# Mutating a nanobody against an HPr domain-containing protein

The starting design was a 124-residue nanobody, modelled with all three CDR loops against an HPr domain-containing protein from Pseudomonadota. Structures and binding effects alike were computed rather than measured, and may be mistaken.

Target: MDKTKQSSTKIIRESVEIANRKGLHARAAAQFVKEASKFKANIHVQCRDRRVPATSIMGLMMLTAGLGTVIQIEATGLEALEAIQSLKNLVLNKFSEE

Starting nanobody: QVQLQESGGGLVQPGGSLRLSCAASGRTFHLHAMGWFRQAPGKGREFVASIDWDGSSTDYTDSVKGRFTISRDNAKNTMYLQMNNLKPEDTATYYCARLRYYTEDIGPEDVDHWGQGTQVTVSS

Computed backbone of the complex, before any changes:
Amino acid sequence: MDKTKQSSTKIIRESVEIANRKGLHARAAAQFVKEASKFKANIHVQCRDRRVPATSIMGLMMLTAGLGTVIQIEATGLEALEAIQSLKNLVLNKFSEE
Amino acid sequence: QVQLQESGGGLVQPGGSLRLSCAASGRTFHLHAMGWFRQAPGKGREFVASIDWDGSSTDYTDSVKGRFTISRDNAKNTMYLQMNNLKPEDTATYYCARLRYYTEDIGPEDVDHWGQGTQVTVSS
Repeated sequence: MDKTKQSSTKIIRESVEIANRKGLHARAAAQFVKEASKFKANIHVQCRDRRVPATSIMGLMMLTAGLGTVIQIEATGLEALEAIQSLKNLVLNKFSEE
Repeated sequence: QVQLQESGGGLVQPGGSLRLSCAASGRTFHLHAMGWFRQAPGKGREFVASIDWDGSSTDYTDSVKGRFTISRDNAKNTMYLQMNNLKPEDTATYYCARLRYYTEDIGPEDVDHWGQGTQVTVSS
């Protein structure tokens, strides 16, 4: 049995560095929220001293995560690992902007 | 591909100390949680200690708490394990590990890259 599917309360955290020049601006934040919504997972993003849900475009934008900023993606739920992997790839692919 | 290379193992008397180092290749060390595992002959690899990407969180297996300290230096792409008050039951091959993610109850399935291992032998 896959360890990530055994407990919906187990917290999984991964760090990723913002790779696009505009960072988590409006379009990128909307893409992040859209991608996050595909998974049965409760997802938050932490940057510096702020932690926001991945359901809030405005929350993500207020993190002010620019190029080179490290964010931490935190997920719980049935598809937590799948969500984190997909979101990490979205960030690393520069939100398809470059 | 990432390469992990352990050093610092050896033979030590009970009560002694050793400091293990793990040098990582590549440019993304600072983005990854890391850990130490150990394997005694005839046993599986067991979790020893873990450290989050920035060193802000650490965890230890119960049998080493208070004796072992994990640390990292992201500028040098290196992780460390300071082992004090060593006991014969600490005898094992110690493996540096890069973790897929940081989580509670870390096991071998949470590792995406292993080092080659360094032997620690505690014997009088």

Numbering is sequential along each chain, with no antibody scheme. In CDR1, L31 rested against target E17 and V70. In CDR2, D52 hydrogen-bonded to target Q72, while W53 hydrogen-bonded to target S15 and lay over V70. In CDR3, Y101 leaned on target I12 and L81, Y102 paired backbones with target R13, and T103 met target K10 and the I11 backbone.

Each mutant was compared with the parent, the best design up to that point. Mutations always refer to the nanobody.

## Y101W

Y101W was expected to be a weaker binder. The tyrosine had covered target I12 and L81, a hydrophobic patch spanning a strand and a helix. The mutant could not be placed reliably, perhaps because the larger indole fitted this patch poorly.

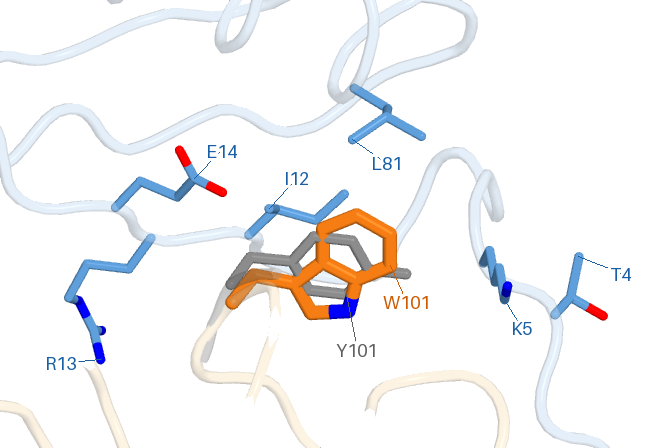
Y101W near target I12, E14 and L81, with the old side chain gray, the new one orange and target residues blue. Throughout, dashed lines are the polar contacts of just the one model drawn; only those that persist from model to model count as bonds in the text.

## W53S/R100H/Y101D

This triple mutant was predicted to bind far more weakly, and its position was uncertain. It gave up the tryptophan over target S15 and V70, an arginine grazing E14, and the tyrosine on I12 and L81. A carboxylate would plausibly suit that last patch badly, but the mutations were not separated here.

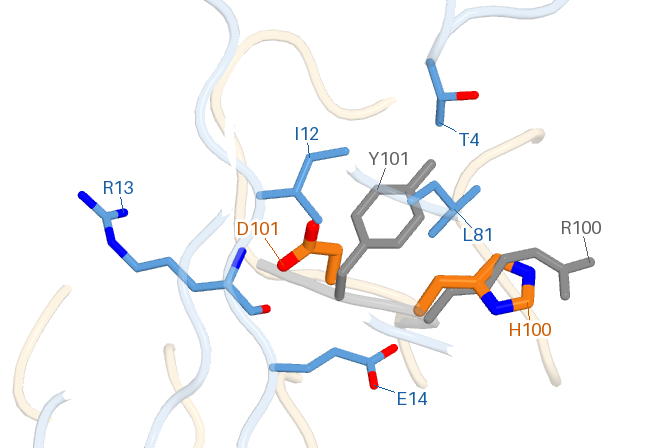
Y101D and R100H near target I12, E14 and L81, with the mutant laid onto the parent's pose.

## Y102T

Y102T underperformed in silico. Y102 had hydrogen-bonded to target R13 through the backbone, which threonine could also do in principle. Yet no dependable binding geometry emerged, suggesting that the side chain mattered too.

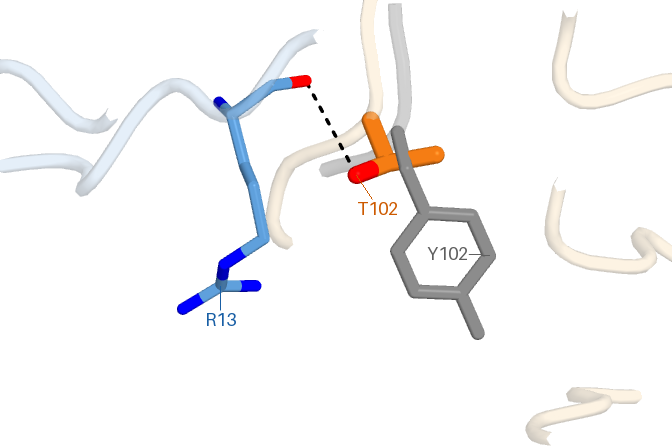
Y102T beside target R13.

## Y101M

Y101M was computed to be strongly unfavorable, with no trustworthy placement. Methionine is hydrophobic but flexible and lacks a flat face, so hydrophobicity alone seemed insufficient against target I12 and L81.

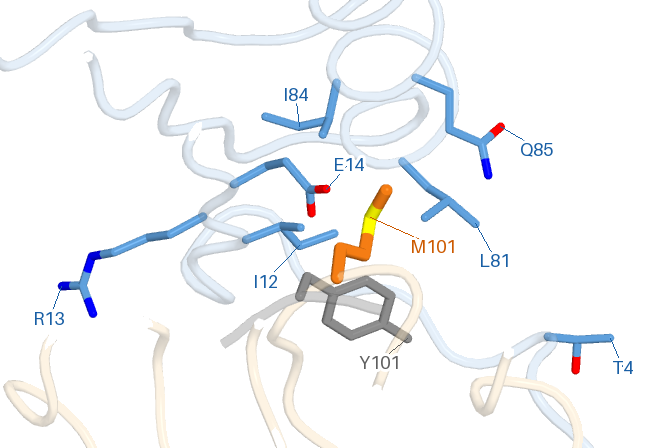
Y101M near target I12, L81 and I84.

## Y101V/Y102G/G107H

Together these mutations were expected to reduce affinity. They removed the rings at target I12, L81 and R13, and enlarged a glycine that had no lasting target contact. The binding mode became unclear, and no single mutation could be blamed.

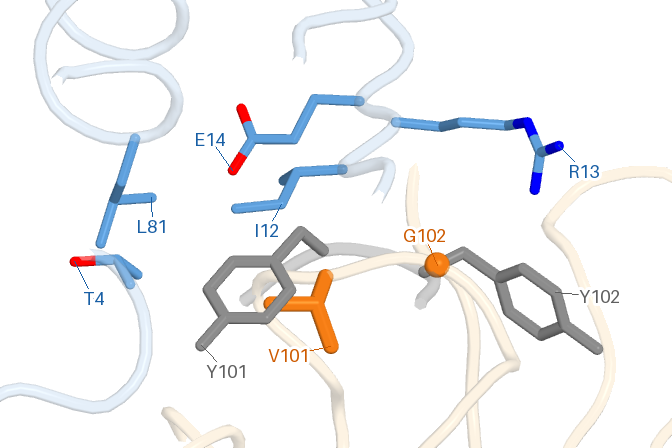
Y101V and Y102G near target I12, R13 and L81, with the mutant superposed on the parent's pose.

## L31F

With L31F, the nanobody was predicted to bind more weakly. Leucine had nestled against target E17 and V70. A rigid phenyl ring may have been too bulky there, although the complex was too uncertain to show this.

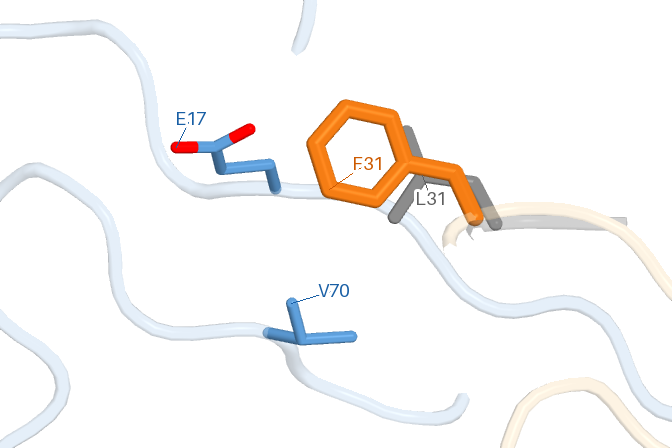
L31F beside target E17 and V70.

## R100K

R100K left predicted binding essentially unchanged. Both side chains are positive and only brushed target E14, so little was at stake in the exchange. The starting design remained the parent.

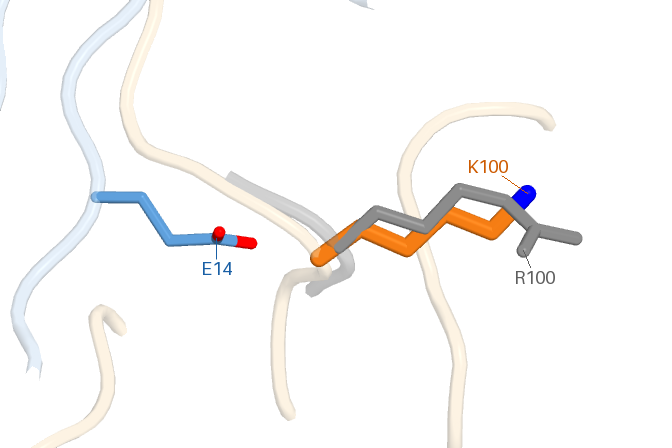
R100K beside target E14.

## S57D

S57D was expected to enhance affinity. The CDR2 serine had made no persistent contact, whereas aspartate formed a salt bridge with target R13, the likely source of the gain. Nearby, target Q72 lost its hydrogen bond to D52 and came against W53. This mutant became the parent.

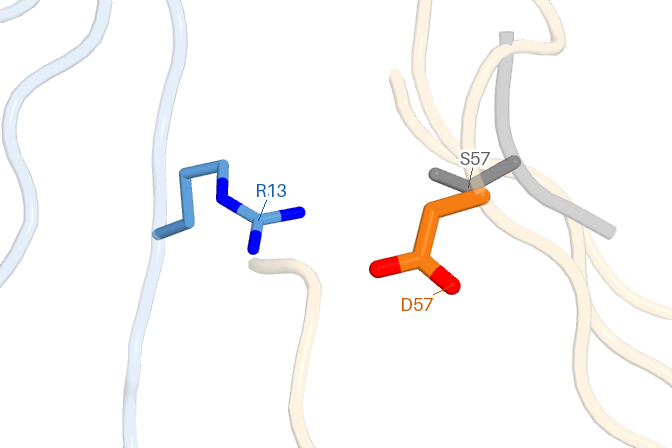
S57D beside target R13.

## Y102F

Removing the hydroxyl with Y102F was computed to be unfavorable. Phenylalanine kept both the backbone pairing and the packing with target R13, and hydrogen bonds even appeared from the L31 backbone to target S15 and from D52 to target Q72. The contacts did not explain the loss.

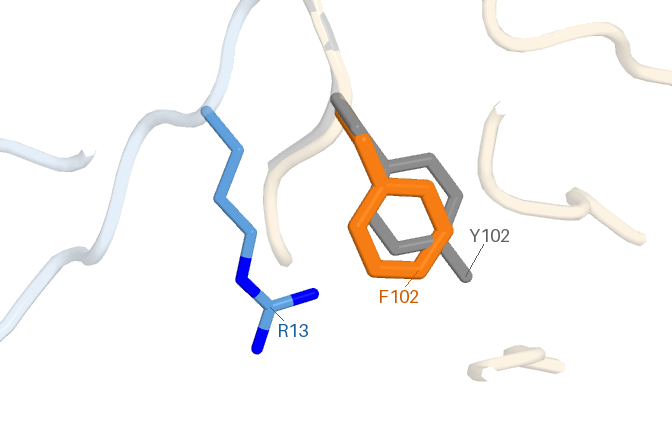
Y102F beside target R13.

## W53S

W53S outperformed the parent in silico and was carried forward. Serine gave up the tryptophan's packing against target V70 and Q72 but hydrogen-bonded to S15, and D52 regained its bond to target Q72. A small polar residue apparently suited this strand surface better. The same mutation had appeared in a much poorer triple mutant, showing how combinations can obscure a useful change.

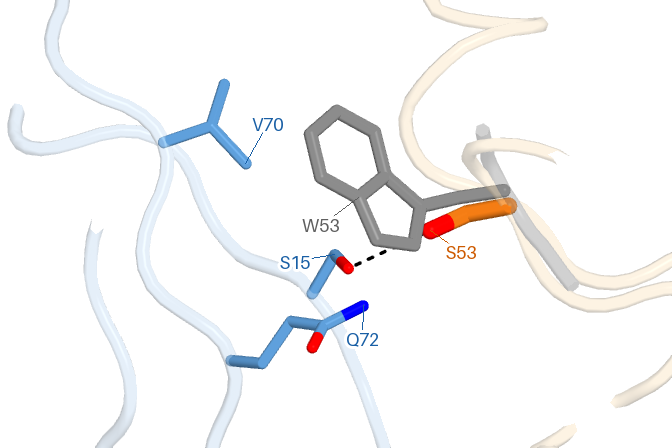
W53S among target S15, V70 and Q72.

## H30Y

H30Y was computed to be roughly neutral. Histidine had only skimmed target E17 and V70, while tyrosine hydrogen-bonded to E17 and rested on V70. The added contacts brought no clear predicted benefit, and the parent stayed.

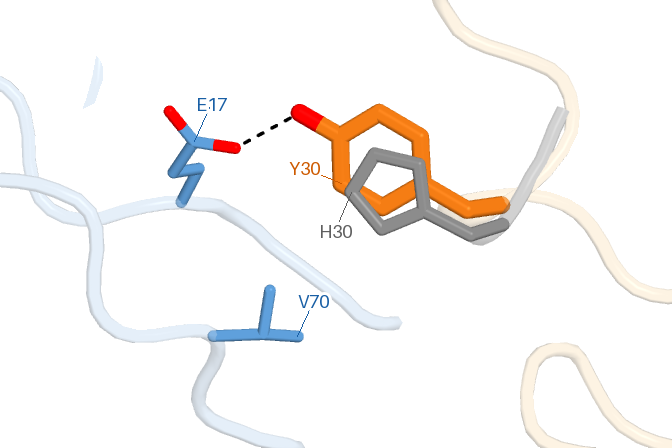
H30Y beside target E17 and V70.

## D52A

The D52A mutant was expected to be a weaker binder. In the parent, D52 formed a salt bridge with target R13 and a hydrogen bond to Q72. Alanine could supply neither and fell out of contact, suggesting that the carboxylate was useful even with D57 also engaging the arginine.

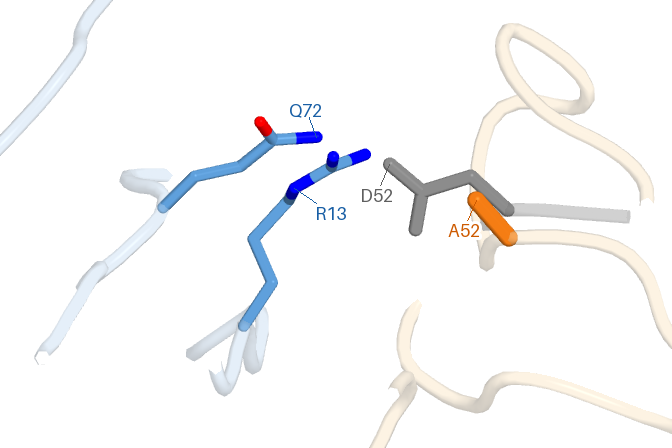
D52A near target R13 and Q72.

## H30Y/E104D/I106T

This combination was predicted to bind more tightly and became the parent. Y30 again engaged target E17 and V70. In CDR3, E104 had hardly reached target K10 and I11, but the shorter D104 lay against I11 and hydrogen-bonded to its backbone. T106 grazed target K3, where isoleucine had made no regular contact.

Unmutated residues joined in: D105 formed a salt bridge with target K3 and leaned on K10, and D110 paired with that same K10. Since H30Y alone had been neutral, the CDR3 mutations probably contributed, perhaps by settling the acidic loop against the lysines, but neither was tested alone.

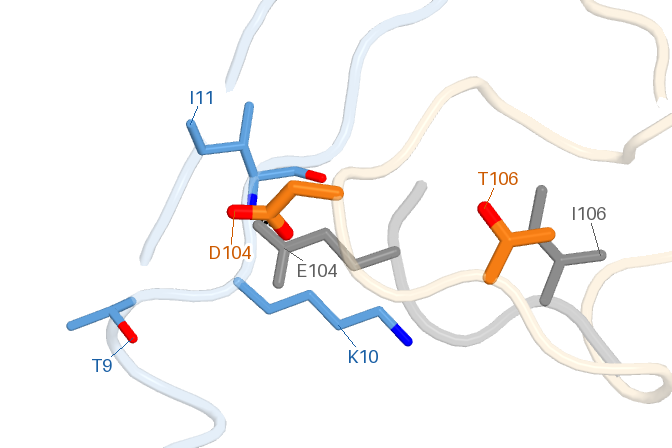
E104D and I106T near target T9, K10 and I11.

## D104R

D104R made no appreciable difference in silico and was not kept. Arginine lost the aspartate's hold on target I11, merely brushing it and K10, while D105 lost its salt bridge to target K3 and its packing with K10. These interactions therefore seemed dispensable, at least with arginine here.

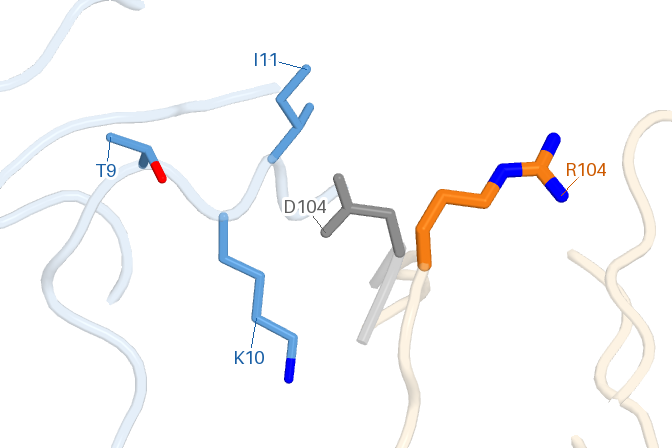
D104R near target T9, K10 and I11.

## R100W/D104S/D105S

R100W/D104S/D105S underperformed the parent in silico. Like the arginine, W100 scarcely met target E14, and S104 still hydrogen-bonded to the target I11 backbone. S105 lost the salt bridge with target K3 and only skimmed K10. Removing negative charge near the lysines may have hurt, though the tryptophan could also have been responsible.

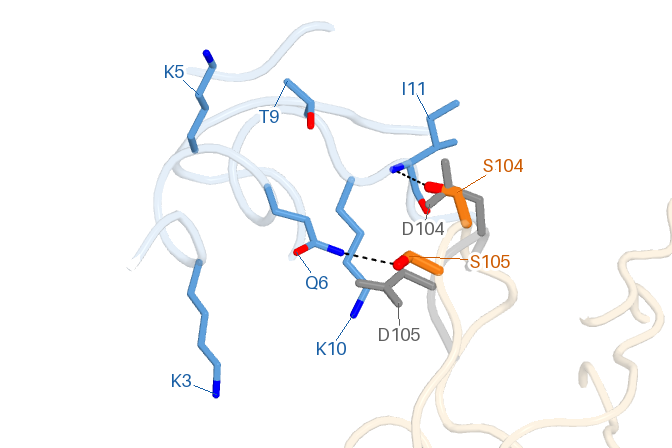
D104S and D105S near target K3, K10 and I11.

## S53R/D57H/D104E

These three mutations were expected to reduce affinity sharply, and the mutant could not be positioned with any certainty. They replaced the residues bonded to target S15, R13 and I11. Introducing an arginine while removing an acid near target R13 was plausibly repulsive, but the individual effects were unresolved.

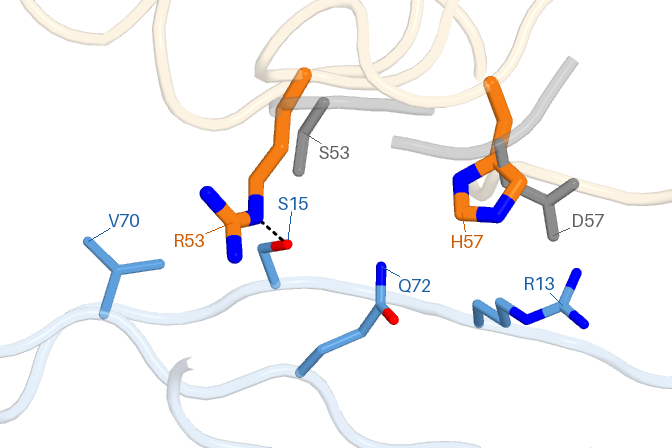
S53R and D57H near target R13, S15, V70 and Q72.

## T106Y

T106Y was predicted to bind more weakly. Threonine had lightly touched target K3, whereas tyrosine found no stable partner, and D105 lost its salt bridge to that lysine and its packing with K10. The neutral D104R mutant had lost those same D105 contacts, so they were an incomplete explanation. The bulky ring may have disturbed the loop itself.

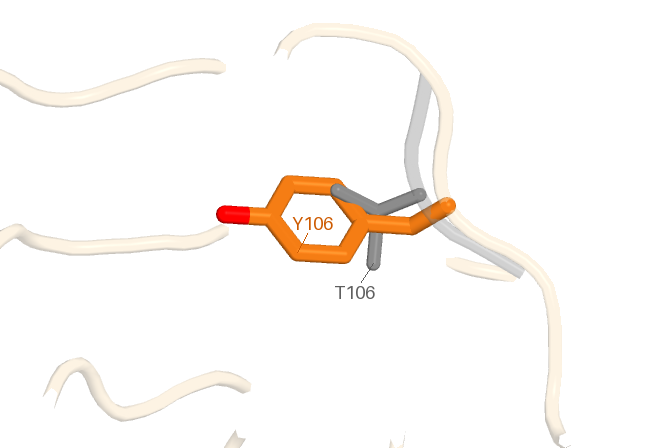
Close-up of T106Y, with no target residue near enough to be drawn.

## Y101G

Y101G was computed to be highly unfavorable. Tyrosine had covered target I12, E14 and L81, while glycine made only glancing contact with I12, R13 and E14. E109 gained a salt bridge to target K10 as D105 lost its own to K3. Leaving the hydrophobic patch uncovered was probably the main cost.

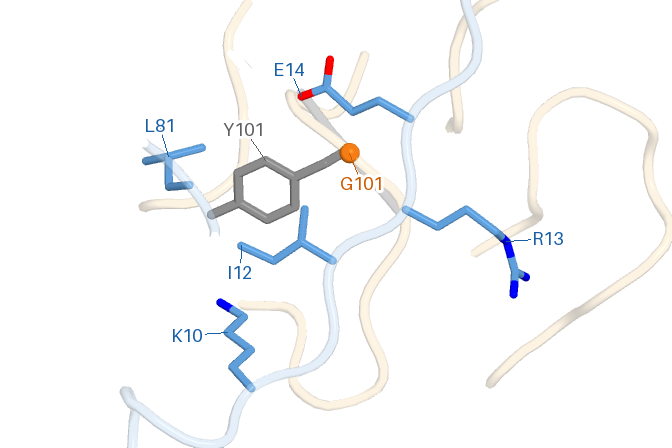
Y101G near target I12, R13, E14 and L81.

## The final design

The best design carried H30Y/W53S/S57D/E104D/I106T. It had a confidently modelled interface and was expected to be a much stronger binder than the starting nanobody.

Final nanobody: QVQLQESGGGLVQPGGSLRLSCAASGRTFYLHAMGWFRQAPGKGREFVASIDSDGSDTDYTDSVKGRFTISRDNAKNTMYLQMNNLKPEDTATYYCARLRYYTDDTGPEDVDHWGQGTQVTVSS

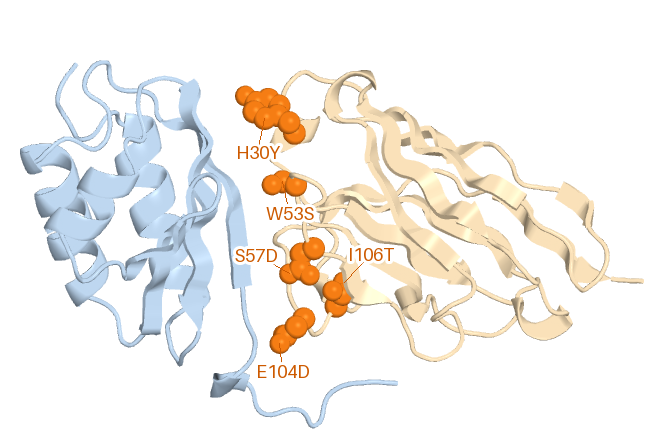
The final complex, with the target pale blue, the nanobody pale orange and side chains that differ from the start as orange spheres.

## What this target wants from a binder

The predictions favored a binder running along the target strand from I12 to E17, anchored by two CDR3 tyrosines. Y101 covered target I12, E14 and L81, and larger, more flexible or smaller replacements all fared worse. Y102 paired backbones with target R13 and lay against it, and neither threonine nor phenylalanine matched it.

In CDR2, the models preferred aspartates at 52 and 57 around target R13, with a small serine at 53 bonding to target S15. In CDR1, leucine at 31 suited the surface by target V70 better than phenylalanine, while position 30 accepted histidine or tyrosine.

Toward the target's N-terminus, T103 and D104 bonded to the I11 backbone, and D105 and D110 met K3 and K10, although arginine was tolerated at 104, as was lysine at the peripheral position 100. The predictions argued against replacing either anchoring tyrosine, removing the acids around target R13, or putting a bulky ring at 31 or 106.